Biochemist: A phenylalanine sits on a helix of our target, the ribonuclease P protein component from Cellvibrionales, right against the CDR1 and CDR3 loops of a nanobody. Both chains are numbered sequentially, with no antibody numbering scheme.

The target is: MSNYNFGRKNRLLNSHSFQRVFDNTKFKVSNSCFLLLANQNQLNHPRLGMIVAKKSIRFSVNRNRLKRVIRSSFRVNQQNLSSLDIIFLVRKGMNKLSFREQTELVTKGLDQLHKKLQNIS

The starting nanobody is: QVQLAESGGGLVQPGGSLRLSCSASGGSFEFLDLGWYRQAPGKQRELVASIDFLYGNETNYADSVKGRFTISRDNVEKRVYLEMNNLKPEDTAVYYCNAENPFGSYWGQGTQVTVSS

Modelled complex:
Amino acid sequence: MSNYNFGRKNRLLNSHSFQRVFDNTKFKVSNSCFLLLANQNQLNHPRLGMIVAKKSIRFSVNRNRLKRVIRSSFRVNQQNLSSLDIIFLVRKGMNKLSFREQTELVTKGLDQLHKKLQNIS
Amino acid sequence: QVQLAESGGGLVQPGGSLRLSCSASGGSFEFLDLGWYRQAPGKQRELVASIDFLYGNETNYADSVKGRFTISRDNVEKRVYLEMNNLKPEDTAVYYCNAENPFGSYWGQGTQVTVSS
């Protein structure tokens, strides 16, 4: 039975954890819509931090919807993300996409990250 | 914990040119939004130019400096530059280097630019 929970253990909770990933990025997926950064952790599960700033997505309803999409895609794909600390940063280009396109792109981004992990392991 | 240091300020005649440089240390330079601000005596600090990376790839200039000033960045040398041409007395100010990431906003100590006959 897959563990699809997204709880406190699955979150980057402080600036130090975010800073560590920024400073020591091992895996990166980048385009005009998002910046996806990851580094291996010493846990037996992945963790997610999201940066969805007003500067990138003006209205809070759209930011909250996008956060839910990112969390849902992460939750479903947890086993493919192994022991990564992951930052998902949304960029201004995401605004040009419909909700369906945003959902597809988020999922594709996590799949690309998984493929990068497979190529190293 | 980004630390910034400006250089290149000085005294210059109207119509002259000057190049400011700012070196950055600490943190990952490639993920910084960078800018130059200035503050004249008795005035508020104002944006002069910015060159962003994190949330989008944008370069912006204050209307008063468009066509005269150019901002650029060198991610290898971890520097941001401001090339200032056709300088006017109104450009006299302390110029500050700025860097921003999701964790904070970081400032240098400033470098004086004086445009006077």

Structural biologist: That is the target's F22, with F18 and Q19 on the same helix. The site continues across strands bearing L35, L37, I51 and L89 to loops carrying K55 and R91. Every structure and effect here is a computer prediction, with no lab measurement behind it.

Biochemist: What happens when the nanobody takes D33E and F103Y?

Structural biologist: The modelled interaction gets much weaker. In CDR3, F103 lies against the target's S15, F18, Q19 and F22, while D33 in CDR1 has no lasting partner. Tyrosine's hydroxyl may suit that helix face poorly, but the mutant cannot be placed reliably and either mutation could be responsible. The starting design remains the current lead.

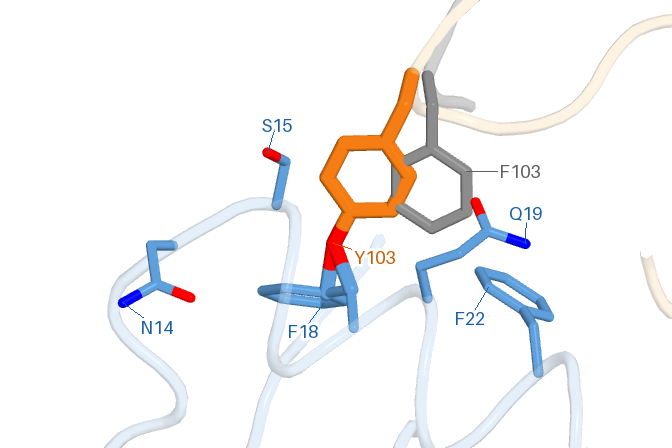
F103Y near the target's S15, F18, Q19 and F22, with the old side chain gray, the new one orange and target residues blue. Only one of the repeated predictions is pictured each time, with dashes for its possible hydrogen bonds; some don't hold up in repeat predictions, and the text doesn't count them.

Biochemist: And S28F with P102A?

Structural biologist: The calculation strongly disfavors them. S28 in CDR1 hydrogen-bonds to the backbone of the target's F22, and P102 in CDR3 rests on F22 and I51. Phenylalanine cannot make that side-chain bond, and alanine gives up proline's rigid ring. With no dependable model of this complex, I cannot separate their effects.

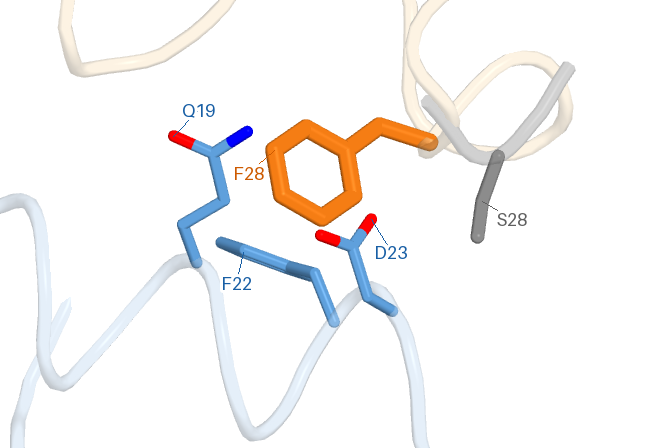
S28F beside the target's Q19, F22 and D23.

Biochemist: How does F31W fare alongside D33E?

Structural biologist: The modelled interaction weakens sharply, leaving the nanobody's position uncertain. F31 in CDR1 nestles among the target's F22, L35 and L37, where tryptophan may be too bulky. However, D33E is in this mutant and the first, so it could contribute to both losses.

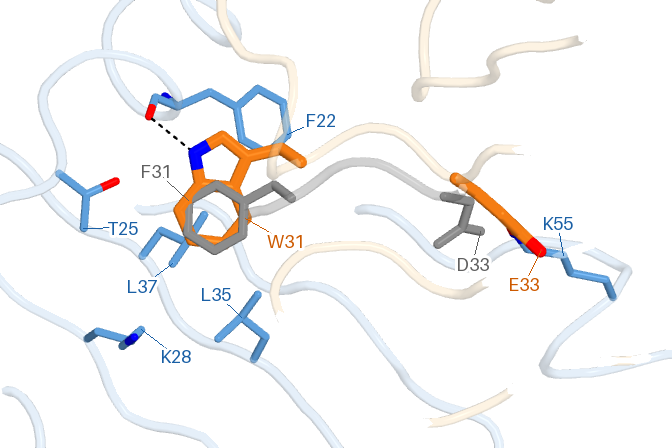
F31W and D33E with the target's F22, L35, L37 and K55.

Biochemist: What about S28I, Y55E and F103V together?

Structural biologist: The modelled interaction gets stronger, making this the current lead. I28 trades serine's hydrogen bond for packing against the target's D23, N24 and T25. In CDR2, Y55 lies along the target's A53, K55 and L89 and bonds to the K92 backbone; E55 instead hydrogen-bonds to S56, leans on R91 and K92, and still bonds to that backbone. V103 covers the same helix residues as phenylalanine, so that contact needs no aromatic ring.

Nearby, the nanobody's F53 and L54 take over the target's L35 from F31, and F53 loses a hydrogen bond to R91. No single mutation can claim the gain.

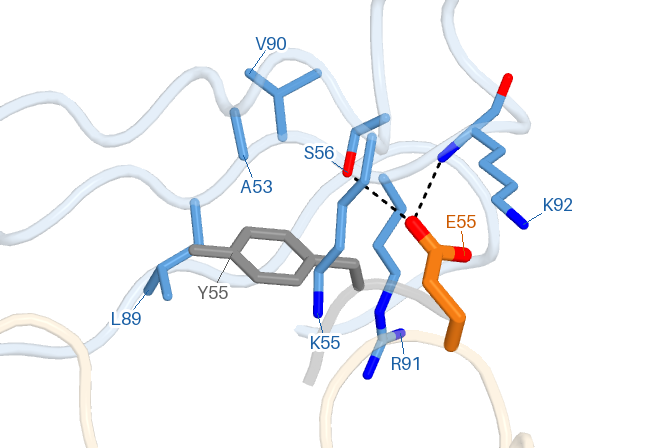
Y55E among the target's A53, K55, S56, L89, R91 and K92.

Biochemist: On that background, what do L54V and Y106L do?

Structural biologist: They are heavily disfavored by the calculation. L54 in CDR2 touches the target's L35, L89 and R91, and its backbone hydrogen-bonds to R91. Y106 in CDR3 hydrogen-bonds to the target's Q19. Valine has less reach, and leucine has no hydroxyl, though the mutant's model is too uncertain to show which matters.

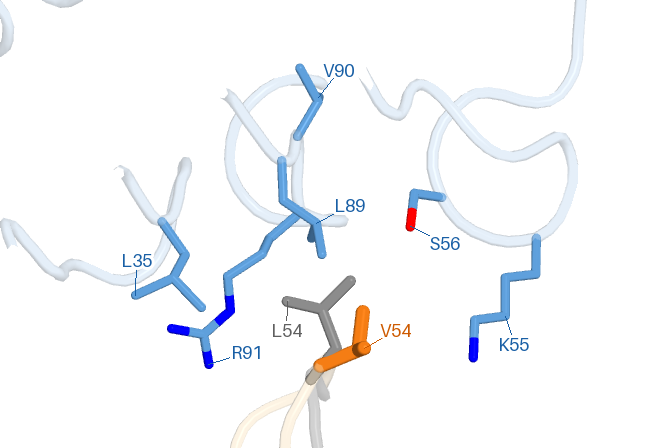
L54V near the target's L35, L89 and R91.

Biochemist: And L54E by itself?

Structural biologist: The modelled interaction becomes far weaker. E54 forms a salt bridge with the target's R91, touches K92 and hydrogen-bonds to its backbone, but leucine's contacts with L35 and L89 are gone. CDR1 rearranges its contacts too. I infer that a new charge pair does not repay the loss of nonpolar packing on these strands.

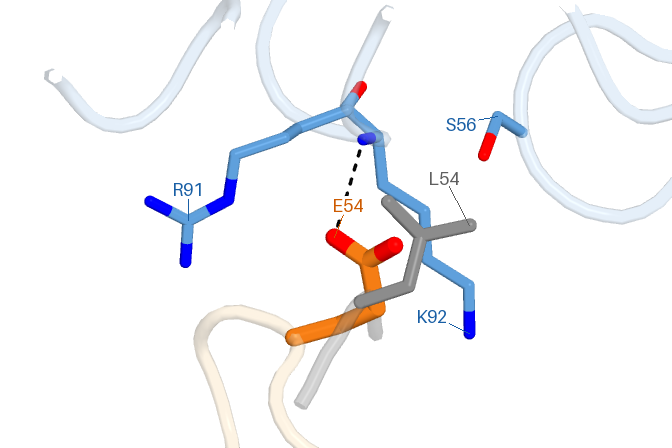
L54E with the target's S56, R91 and K92, the old binder laid onto the new pose.

Biochemist: What does D33S do?

Structural biologist: The calculation favors it, so it joins the current lead. D33 only grazes the target's K55, and S33 has no consistent partner. Elsewhere, the nanobody's D52 gains a salt bridge to that lysine, while F53 loosens from the target's L35. The benefit seems indirect: removing a nearby negative charge may let CDR2's D52 settle against the lysine.

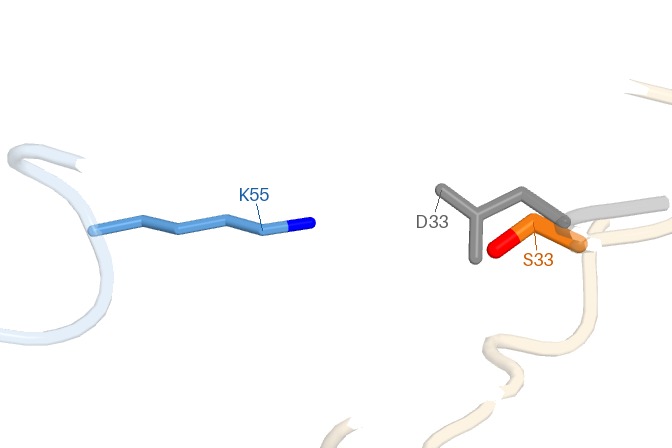
D33S and the target's K55.

Biochemist: How about G27N with F31S?

Structural biologist: That gives a much weaker modelled interaction, with no trustworthy placement. G27 in CDR1 skims the target's D23, and F31 now rests against the target's T25, K28 and L37. Serine removes a broad nonpolar surface, while asparagine adds a side chain where there was none. Either could hurt.

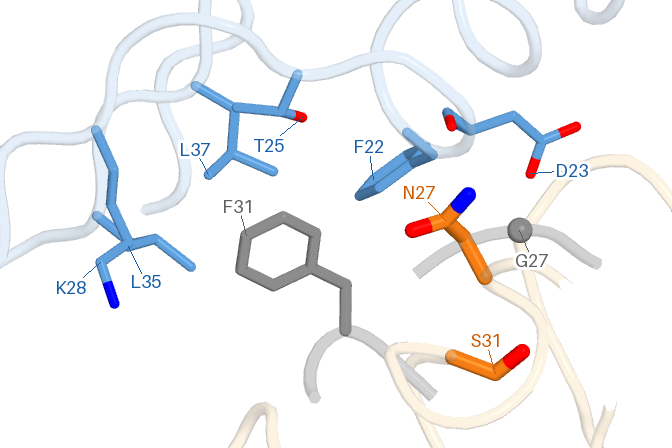
G27N and F31S near the target's D23, T25, K28 and L37, the variant laid onto the earlier design's pose.

Biochemist: What if L54V is made alone?

Structural biologist: It is strongly disfavored by the calculation, so it needs no help from Y106L to do damage. Leucine spans the target's L35, L89 and R91, whereas the valine mutant has no settled arrangement. Being nonpolar is evidently insufficient; leucine's length and shape probably matter too.

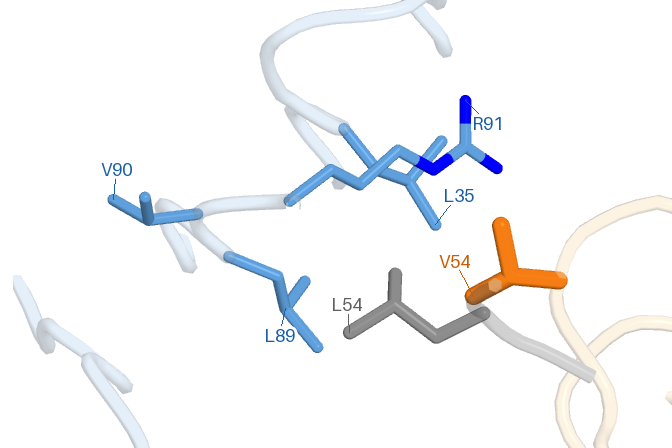
L54V by the target's L35, L89 and R91, the variant laid onto the earlier design's pose.

Biochemist: And the combination of F31Y, L54W and G104N?

Structural biologist: The modelled interaction gets far weaker, and the new contacts cannot be read reliably. All three enlarge a residue facing the target: F31 at L37, L54 at L35 and L89, and CDR3's G104 at the fringe of Q19. Crowding is plausible, but I cannot assign it to one position.

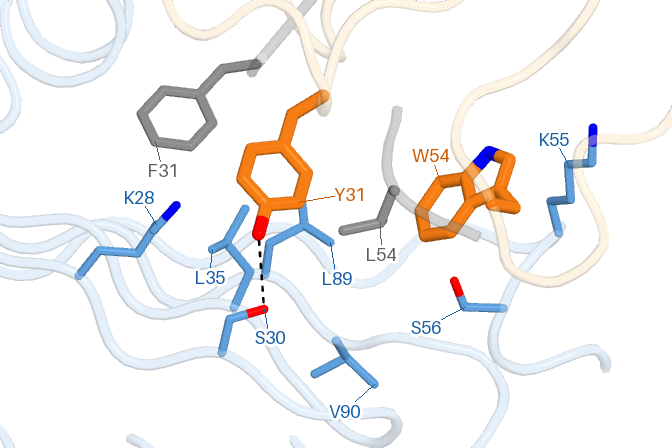
L54W and F31Y with the target's K28, S30, L35, K55 and L89.

Biochemist: What is the effect of G27D?

Structural biologist: The calculation disfavors it by a wide margin and yields no clear complex. The glycine sits just beside the target's D23, so aspartate could bring like charges together. The loop may also need glycine's flexibility or small size.

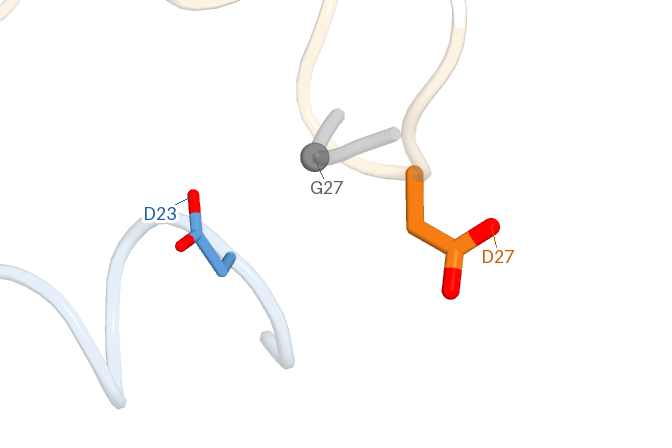
G27D next to the target's D23, the variant laid onto the earlier design's pose.

Biochemist: And G27A paired with F31Y?

Structural biologist: The modelled interaction gets weaker, though less drastically. A27 brushes the target's D23 just as glycine does. Y31 keeps the target's T25 and L37 but loses K28. The nanobody's I28 also slips off the target's N24, and a new hydrogen bond from N101 to the target's Q19 does not make up the difference. Since tyrosine can be accommodated here, the earlier collapse with F31Y probably owes something to L54W or G104N.

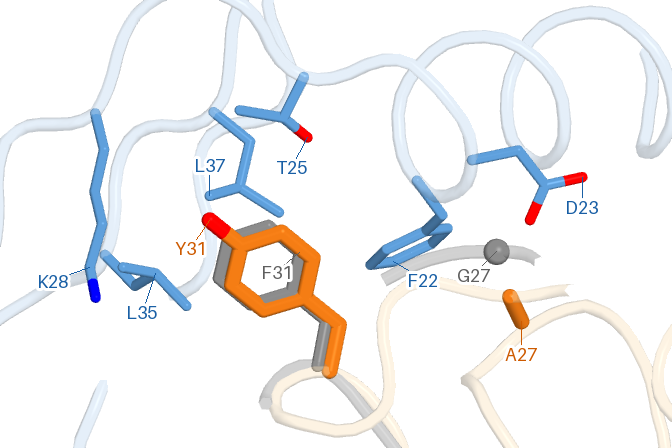
F31Y and G27A near the target's D23, T25, K28 and L37.

Biochemist: What comes of D52N, V103D and Y106R?

Structural biologist: A large weakening of the modelled interaction. D52N removes the charge that pairs with the target's K55, V103D puts a charge against the target's F18 and F22, and Y106R replaces the tyrosine bonded to Q19. Each is a reasonable suspect, and the mutant's geometry is too doubtful to choose among them.

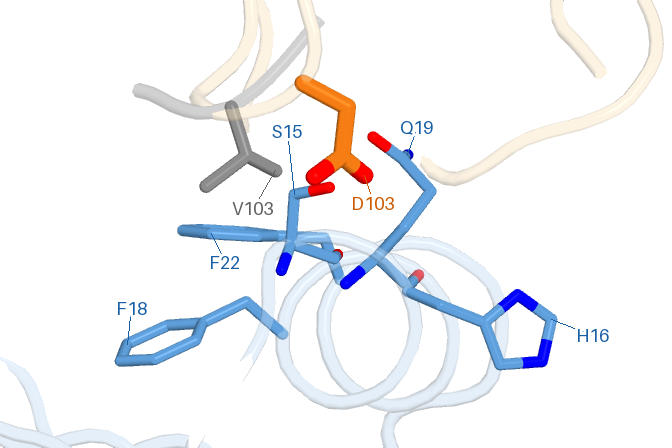
V103D facing the target's S15, F18, Q19 and F22, the variant laid onto the earlier design's pose.

Biochemist: How do I28L, F53N and L54R compare with the current lead?

Structural biologist: They are greatly disfavored by the calculation, with no convincing docking. I28L reshapes the side chain along the target's D23 to T25, and F53N removes a ring lightly touching the target's F22, L35, L89 and R91. L54R brings a positive charge toward R91 in place of nonpolar packing. The other results at 54 make me suspect it, although it is not isolated here.

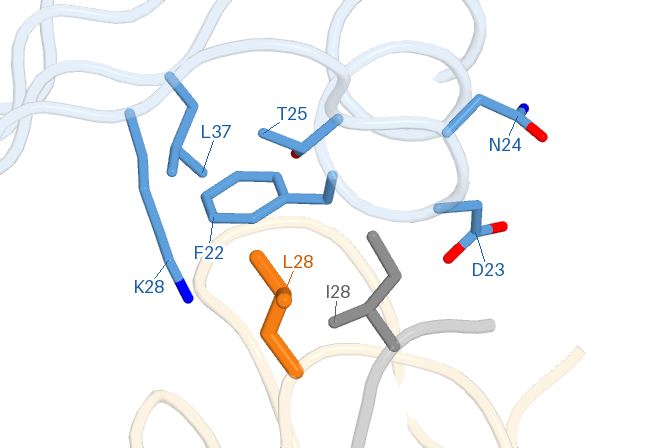
I28L beside the target's F22, D23, N24 and T25.

Biochemist: What about L54H and E55I?

Structural biologist: The modelled interaction is much weaker, and the binding geometry is unresolved. Histidine puts a polar ring where leucine meets the target's L35 and L89. Isoleucine cannot make E55's side-chain hydrogen bonds around the target's S56 and K92. The loss could come from either.

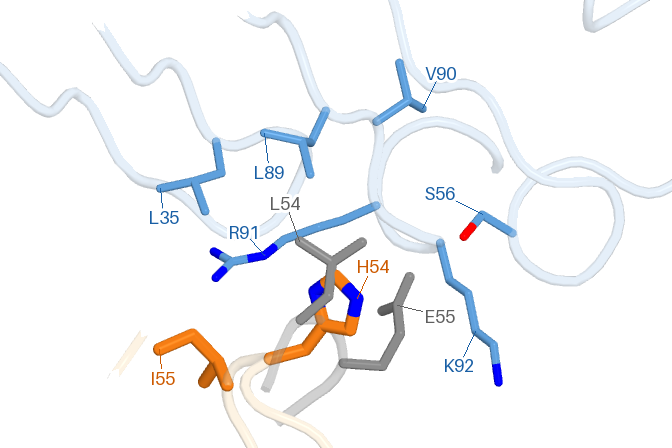
L54H and E55I among the target's L35, S56, L89, R91 and K92, the variant laid onto the earlier design's pose.

Biochemist: And E55L with G104R?

Structural biologist: This pair strengthens the modelled interaction and becomes the current lead. L55 gives up glutamate's hydrogen bonds and lies against the target's K55 and K92, presumably using their long hydrocarbon stems. R104 packs against the target's Q19, which glycine hardly reaches.

The nanobody's Q1 also gains a backbone hydrogen bond to the target's D23. Its F31 shifts from the target's T25 toward S30 and L35, while I28 lets go of D23 and N24. The mutations share the credit, but glutamate's bonds at 55 appear dispensable.

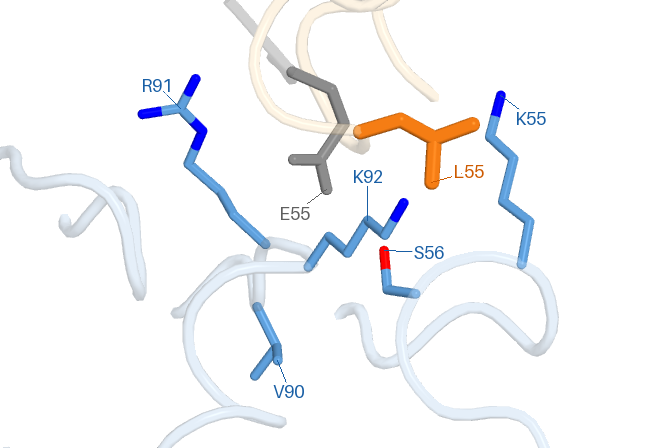
E55L with the target's K55, S56, R91 and K92.

Biochemist: What does F53Y do?

Structural biologist: The modelled interaction is essentially unchanged, so phenylalanine stays. Both rings lie against the target's L35 and R91, with the same backbone hydrogen bond to R91. The hydroxyl finds no new partner, and a salt bridge from the nanobody's E30 to the target's K28 disappears with little apparent cost.

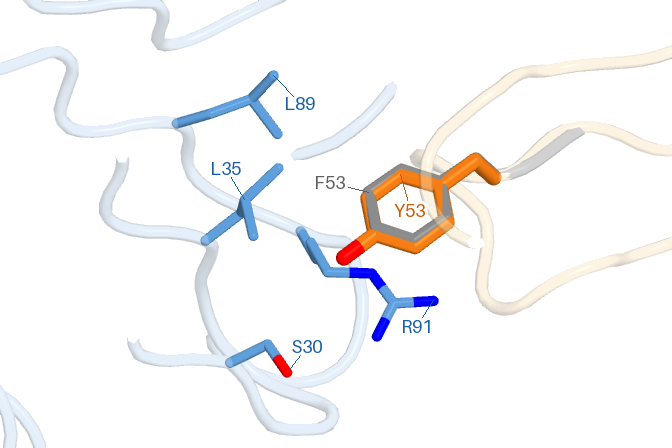
F53Y near the target's S30, L35, L89 and R91.

Biochemist: Which design is best overall?

Structural biologist: The one carrying S28I, D33S, Y55L, F103V and G104R. Its modelled interaction is far stronger than the starting design's, and its interface is predicted with confidence.

Its sequence is: QVQLAESGGGLVQPGGSLRLSCSASGGIFEFLSLGWYRQAPGKQRELVASIDFLLGNETNYADSVKGRFTISRDNVEKRVYLEMNNLKPEDTAVYYCNAENPVRSYWGQGTQVTVSS

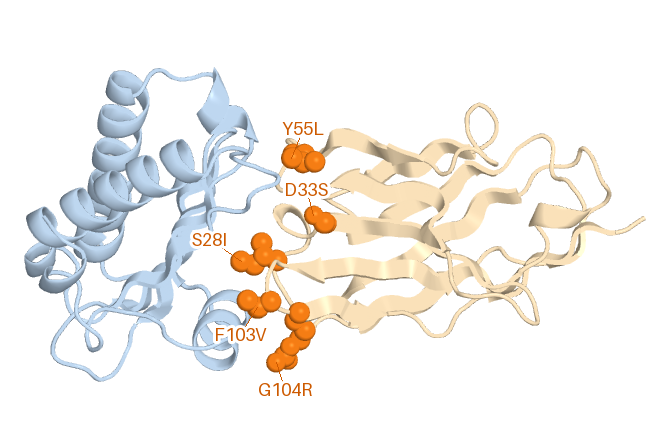
The final complex, with the target pale blue, the binder pale orange and side chains that differ from the start as orange spheres.

Biochemist: So what does this target want from a binder?

Structural biologist: The predictions favor nonpolar packing in the middle, with polar partners around it. In CDR3, P102 and V103 cover the target's F22 and its neighbors, while R104 and Y106 engage Q19. In CDR1, I28 meets the target's T25, and F31 lies over L35 and L37. CDR2 offers an aromatic ring at 53, either phenylalanine or tyrosine, leucine at 54 against the target's L89, and leucine at 55 between the target's K55 and K92. The nanobody's D52 and E58 form salt bridges with those lysines.

The calculation favors serine over aspartate at binder position 33, and argues most clearly against shortening or charging L54 and against aspartate at 27. Replacing F31 or putting a charge at 103 also looks risky, though those mutations only appear in combinations. Above all, the predictions favor keeping the nonpolar packing on the target's strands over trading it for a salt bridge.